A helical minibinder against a VRR-NUC domain from Pectinatus

The starting design is a 94-residue minibinder that lays its first and third helices against a VRR-NUC domain-containing protein from Pectinatus.

Target sequence: MLERDLEHKFKKEVQKRLNAFVWKFVSPGIAGVPDRLVILPNGRCIFAELKKEGETLRPLQLYRRQQLQKMGMAVWVIDSNEKIREFINAYKV

Starting binder: GEDADDYEEVLDQFMEVYNYLRANFPEFPEEFRKFGEAIREMFRALKKKKDDDDDDDDDDDDDDDDEDLLTLYEALMDALMEIMKALNEKAEAA

This is the structural model for those sequences.
């Protein structure tokens, strides 16, 4: 599955199923910031990193994930349709 | 350059998030004030880089206002994360 197809499906399904705002987070390449910010209707904020199947987080991405997690933020790695379903199931009301 | 173009796009994206969050979750005015300041700092730095394309002979007032764009990006991220922390705490309390 192409990464762009996964990105479109993630946004479409998350917006539809969770009634959420999905924001593409543009960042400098060296910042390691996750690709997506999801904001649920109750204000809960979740980061998601979209990866091709088999790819892993780079060292800066791992560091940034740890910072976000220490602040109470969830950071998901979305590398498949199955992960999209898990994400939706985790946050549906 | 390419770095400035990247950070212009970054600034536009942070302004969109700021406007969305302020409109929908207005109960954190101090956090939004700080976020707005970080946005204005980046805007000023990008404008200064464009103005420096002129032949510039003004050189004697060199207070350290040449901030690295990456440093300003980190300040934007910090401000956004503070708002997001407040939002997540509110969501958990409900």
């Amino acid at each position: 599955m192409l990464e762009r197809d996964l990105e479109h499906k993630f946004k479409k399904e998350v917006q539809k199923r969770l009634n959420a705002f999905v924001w593409k987070f543009v960042s400098p390449g060296i910042a390691g910031v996750p690709d997506r910010l999801v904001i649920l209707p109750n204000g809960r904020c979740i980061f998601a990193e979209l990866k091709k199947e088999g790819e892993t987080l780079r060292p800066l991405q791992l560091y940034r994930r740890q910072q976000l997690q220490k602040m109470g933020m969830a950071v998901w790695v979305i590398d498949s349709n199955e992960k999209i379903r898990e994400f939706i199931n985790a946050y549906k009301v | 350059g390419e770095d400035a173009d990247d950070y212009e796009e970054v600034l536009d994206q942070f302004m969109e998030v700021y406007n969305y969050l302020r409109a929908n979750f207005p109960e954190f005015p101090e956090e939004f004030r700080k976020f707005g300041e970080a946005i204005r700092e980046m805007f000023r730095a990008l404008k200064k880089k464009k103005d420096d394309d002129d032949d510039d002979d003004d050189d004697d007032d060199d207070d350290d206002d040449d901030e690295d764009l990456l440093t300003l990006y980190e300040a934007l991220m910090d401000a956004l994360m503070e708002i997001m922390k407040a939002l997540n705490e509110k969501a958990e309390a409900a």

Helix 1 runs along the target's F21, W23, V26 and I39. Helix 3 crosses a largely hydrophobic surface that includes target F25, F47 and M71, with a salt bridge from binder E74 to target R64 and a hydrogen bond from binder N88 to the target's C45 backbone. All structures are predicted, and each effect reflects a computed assessment of the interface, not a measurement. Mutations always refer to the binder.

Step 1. Y7K+Y20I replaces two helix 1 tyrosines, the first against target P28, the second against target F21 and I39. When you put these into the binder, predicted affinity falls, so the start remains the running best. K7 finds no stable partner and I20 reaches only F21, suggesting that the lost ring surface matters.

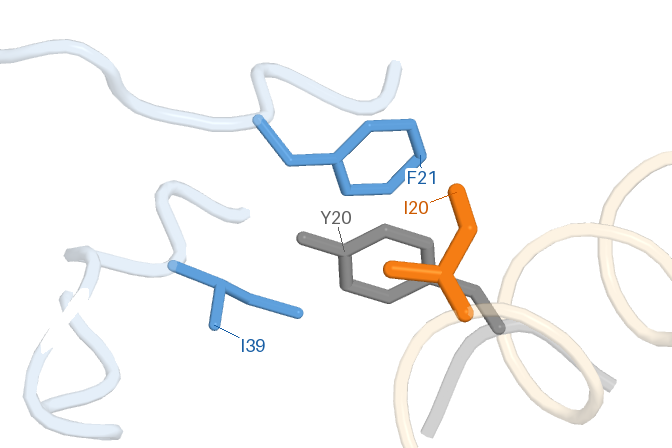
Y20I beside target F21 and I39, with the old side chain gray, the new one orange and target residues blue. Each close-up shows one of several predicted models, with close polar atoms joined by dashes; the text follows the consensus of the predictions, so the two can differ.

Step 2. Q13L+L70V changes a helix 1 glutamine that touches target V26 and hydrogen-bonds to W23, and a helix 3 leucine on target I30. The predicted verdict is essentially unchanged binding, and neither is kept. L13 retains both neighbors, bonding to W23 through backbone, while V70 only grazes I30. New binder contacts with target P28 may compensate.

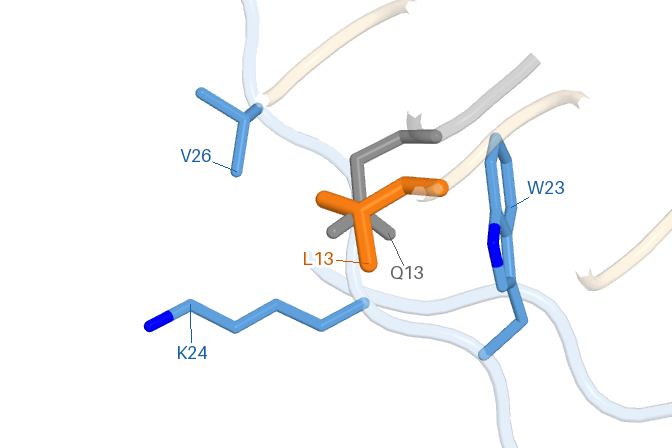
Q13L with target W23, K24 and V26.

Step 3. M77Y+A91S alters helix 3 where it meets target F25 and V33, and farther along, N42 and R44. By the model's reckoning, the variant binds about as well as the running best, which stays. Y77 keeps F25 but loses V33, and S91 loosens its contacts; small gains elsewhere may balance this.

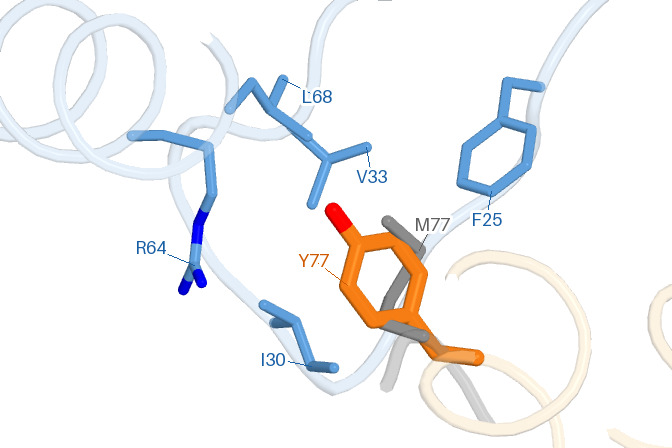
M77Y among target F25, I30, V33, R64 and L68.

Step 4. N24R+M81L changes a helix 1 asparagine with no lasting contact and a helix 3 methionine against target L68 and M71. The pair is predicted to stabilize the complex and becomes the running best. R24 reaches target P41, and L81 adds target F47 to its neighbors. Branched leucine may fit this hydrophobic patch better, though either mutation could be responsible.

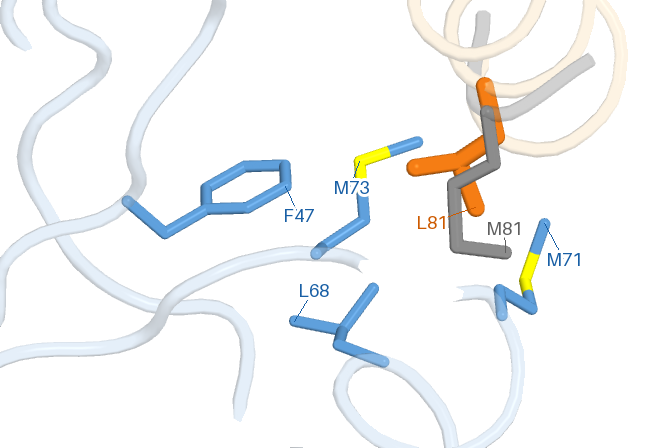
M81L with target F47, L68, M71 and M73.

Step 5. V17N+L80F replaces a helix 1 valine on target W23 and a helix 3 leucine on target F25. According to the structural model, binding decreases, and the pair is dropped. Both residues gain neighbors, N17 adding target F21 and F80 adding W23 and L37. Burying a polar amide or crowding the interface could outweigh that.

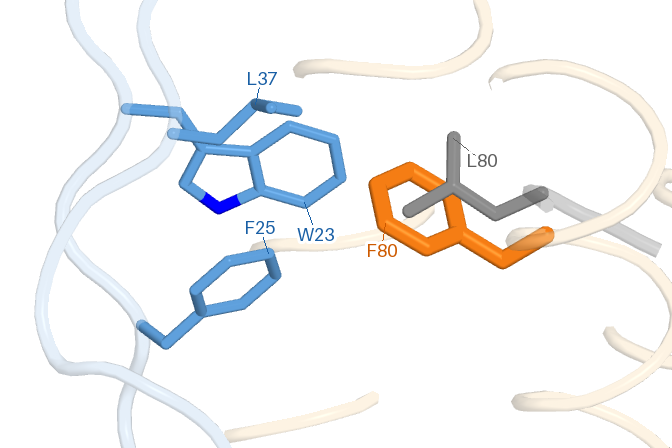
L80F with target W23, F25 and L37.

Step 6. E16W+N88Y puts aromatics in place of a helix 1 glutamate that brushes target W23 and the asparagine bonded to the target's C45 backbone. Predicted affinity falls sharply, and both are discarded. The model cannot place this binder reliably, so lost hydrogen bonding and excess bulk are only plausible explanations.

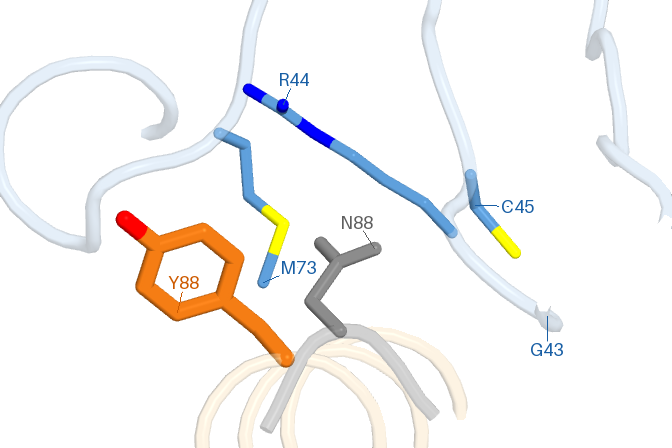
N88Y near target G43, R44, C45 and M73.

Step 7. L21F+E74D enlarges a helix 1 leucine on target I39 and shortens the glutamate paired with target R64. The computed verdict is reduced binding, so neither stays. The new phenylalanine keeps I39 and adds target C45, but D74 loses the salt bridge. Aspartate has the charge but apparently lacks the reach.

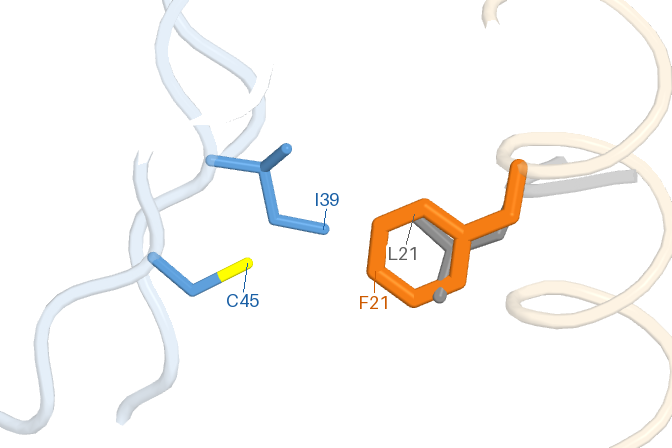
L21F with target I39 and C45.

Step 8. L87F+A91V enlarges two residues late in helix 3, which touch target G43 and C45, and N42 and R44, respectively. The model rates the variant a weaker binder, and it is set aside. F87 keeps only C45, V91 adds G43, and binder Y20 loses target I39. There may be little spare room around this turn of the target.

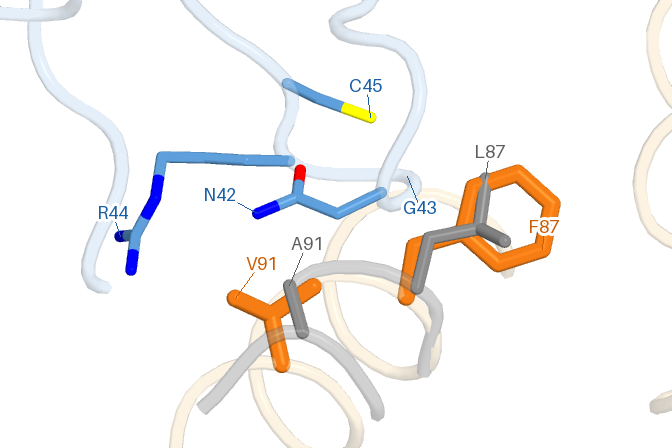
A91V and L87F beside target N42, G43, R44 and C45.

Step 9. D6S+V17I changes a noncontacting aspartate in the N-terminal loop and the valine on target W23. The predicted outcome is a more stable complex, and this is the new running best. I17 spans target W23 and F25, presumably filling space with its extra carbon. S6 makes no steady contact, but nearby binder A4 settles onto target V26 and S27, with a backbone hydrogen bond to S27. Either effect could contribute.

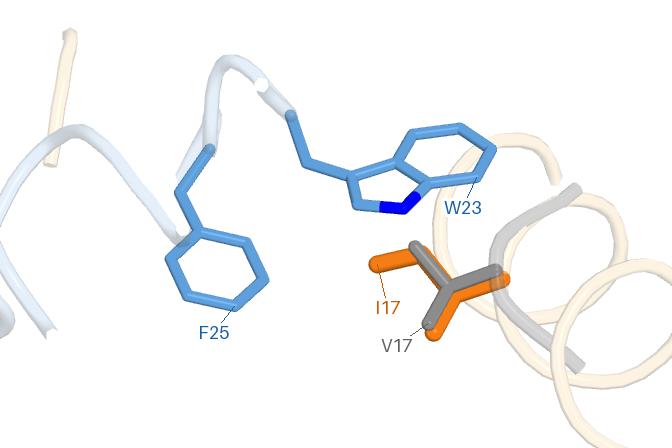
V17I with target W23 and F25.

Step 10. P29T+E74S replaces a noncontacting helix 2 proline and the salt-bridge partner of target R64. According to the model, binding decreases, and the running best stands. Neither new residue engages the target, and binder A4 lets go. Losing the bridge is a likely cost, as in step 7.

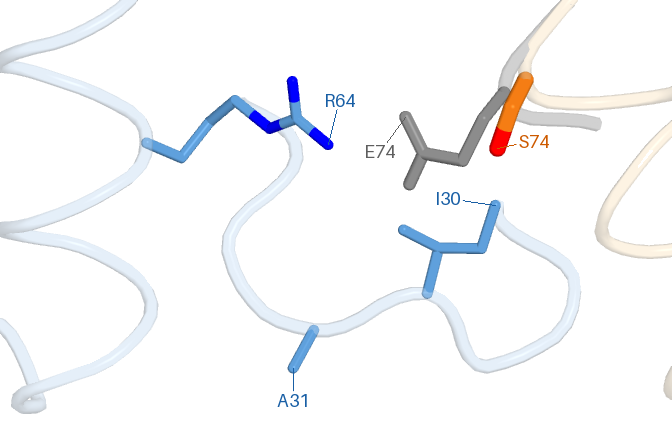
E74S near target I30, A31 and R64.

Step 11. I17V+N88M shortens the isoleucine on target W23 and F25 and replaces the asparagine bonded to target C45. With these in the binder, predicted affinity falls, so neither is kept. The pose shifts, V17 trades F25 for target F21, and binder A4 detaches. M88 touches target C45 and M73, but its side chain cannot donate the hydrogen bond, which probably contributes.

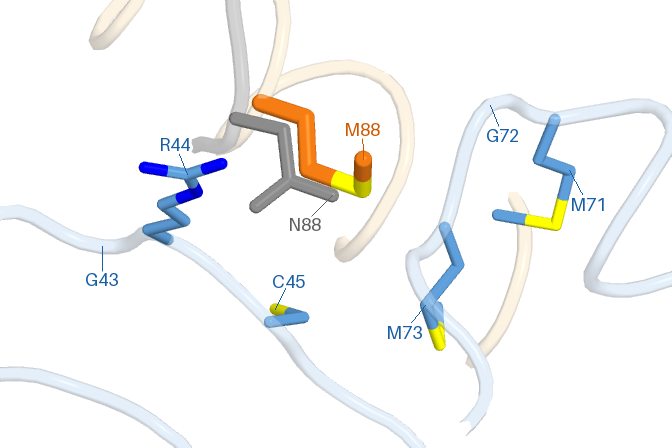
N88M with target G43, R44, C45, M71, G72 and M73.

Step 12. D78Q+E82V removes two helix 3 acids, neither in steady contact with the target. The modelled verdict is much the same binding, and the running best is retained. Q78 just skims target M71 and V82 stays clear, as expected for peripheral positions.

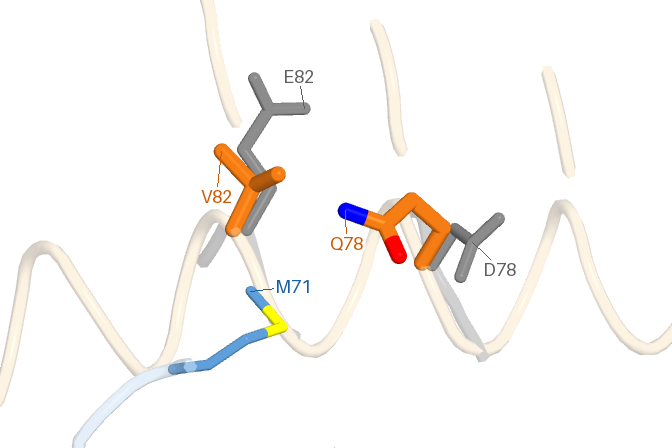
D78Q and E82V near target M71.

Step 13. E2K+Y73F reverses the charge of an N-terminal residue that lies against target K24 and makes backbone hydrogen bonds with target F25 and S27. It also removes the hydroxyl from a helix 3 tyrosine on target S27, P28 and A31. By the model's reckoning, this is a weaker binder, and it is dropped. Binder K2 and A4 both disengage, perhaps because K24 repels the new lysine, and F73 loses A31.

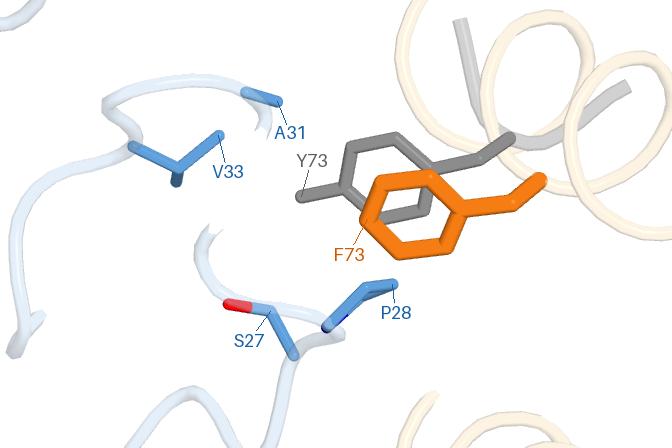
Y73F with target S27, P28, A31 and V33.

Step 14. I17A+F25V trims the isoleucine on target W23 and F25, along with the binder's own F25, a loop residue against target I39 and G43. The pair is predicted to destabilize the complex greatly and is discarded. A17 keeps only W23 and V25 has no stable contact, so two hydrophobic sites are probably left underfilled.

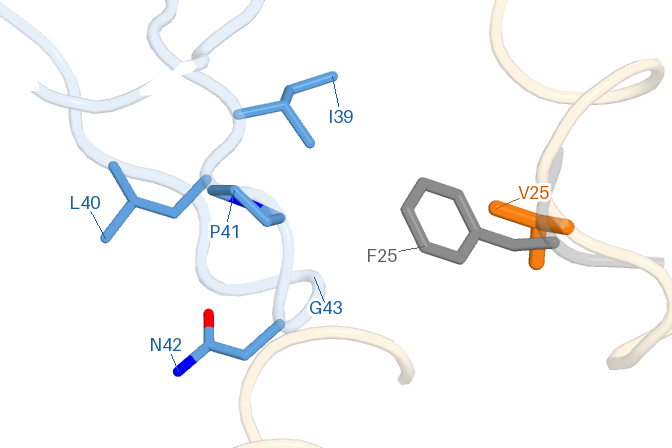
Binder F25V beside target I39, L40, P41, N42 and G43.

Step 15. A4S+I17F changes the alanine on target V26 and S27 and the isoleucine on target W23 and F25. According to the model, binding decreases greatly, and neither is carried forward. S4 detaches, and the pose shifts as F17 meets target F21, W23 and L37. The ring may be too large for the original seating.

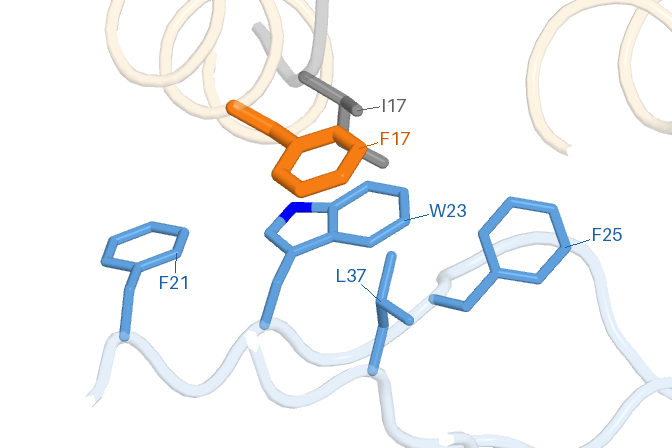
I17F among target F21, W23, F25 and L37.

Step 16. N88V+A91W replaces the asparagine bonded to target C45 and the alanine against target N42 and R44. Predicted affinity drops steeply, leaving the running best in place. No trustworthy binding mode emerges. Valine lacks a side-chain donor and tryptophan may not fit, but there are no contacts to confirm either idea.

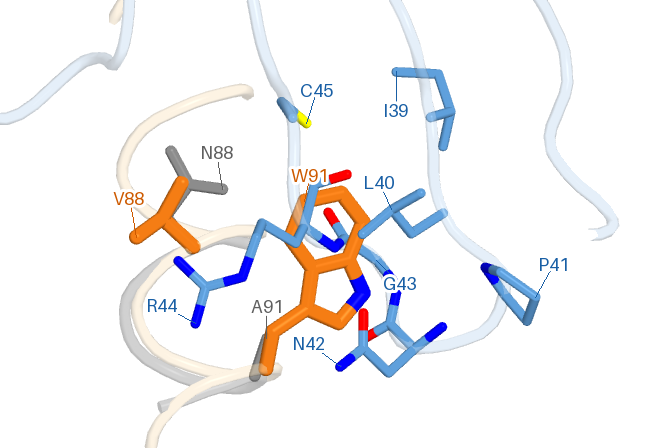
N88V and A91W, superposed on the earlier design's pose, with target I39 through C45.

Step 17. E16F+L21R changes two helix 1 residues, one now resting on target W23, the other lightly touching target I39. The computed verdict is greatly reduced binding, and both are dropped. Again the binder's placement is uncertain. A charge beside hydrophobic I39 could be costly, as could an aromatic at 16, also present in step 6.

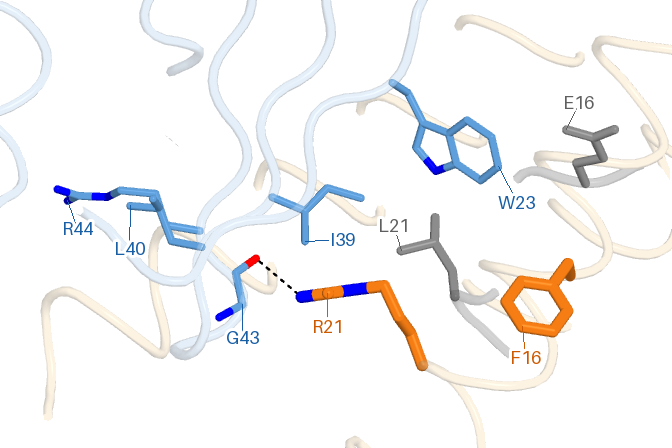
L21R and E16F with target W23, I39, L40, G43 and R44.

Step 18. E74A+N88R replaces the partners of target R64 and the C45 backbone together. The model makes this a far weaker binder, and it is not kept. The salt bridge disappears and binder A4 detaches. R88 bonds to the target's G72 backbone instead, but sits close to target R44, where like charges probably repel.

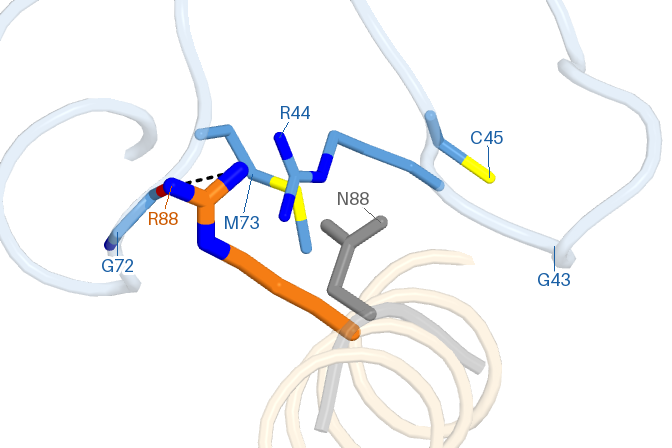
N88R with target G43, R44, C45, G72 and M73.

Step 19. E41V+A94Q changes a helix 2 glutamate and the C-terminal alanine, neither with a steady target contact. The pair is predicted to stabilize the complex and becomes the running best. V41 remains off the interface and Q94 only brushes target N42, so the contacts do not explain the gain.

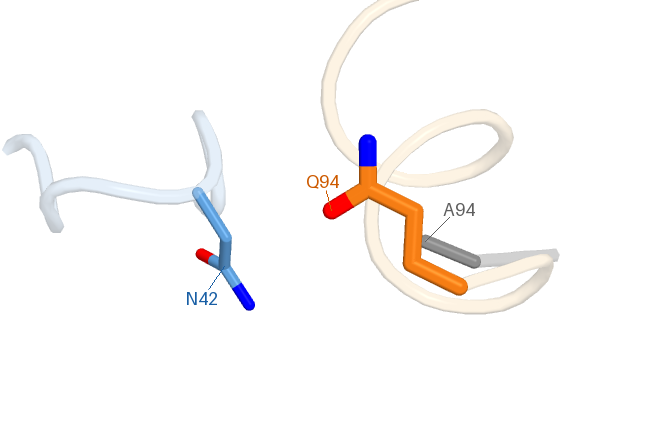
A94Q near target N42.

The best design overall carries D6S+V17I+N24R+E41V+M81L+A94Q, from steps 4, 9 and 19. It is predicted to bind far better than the start, with a confidently modelled interface.

Final binder: GEDADSYEEVLDQFMEIYNYLRARFPEFPEEFRKFGEAIRVMFRALKKKKDDDDDDDDDDDDDDDDEDLLTLYEALMDALLEIMKALNEKAEAQ

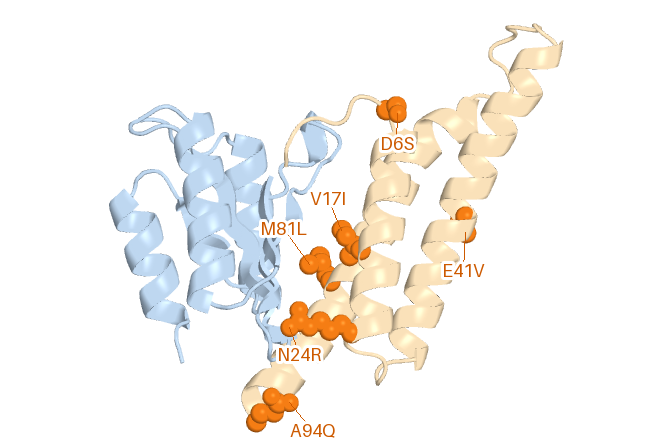
The final complex, target pale blue and binder pale orange, with side chains that differ from the start as orange spheres.

Because the mutations came in pairs, preferences at single positions are inferences. The predictions favor a closely fitted hydrophobic core: binder I17 on target W23 and F25, L81 on target F47, L68, M71 and M73, and M84 on target L37, C45 and F47. Around it they favor keeping the binder's aromatics Y7, Y20, F25 and Y73, an uncharged L21, and a small residue at 91.

They also favor three polar anchors: glutamate at binder 74, long enough to reach target R64; asparagine at 88 for the target's C45 backbone; and an N-terminal segment bonded to the backbone of target F25 and S27, with binder E2 pairing with target K24. The changes to avoid, on these predictions, are polar, tiny or aromatic residues at binder 17, aromatics at 16, extra bulk at 87 and 91, and positive charge facing target K24 or R44.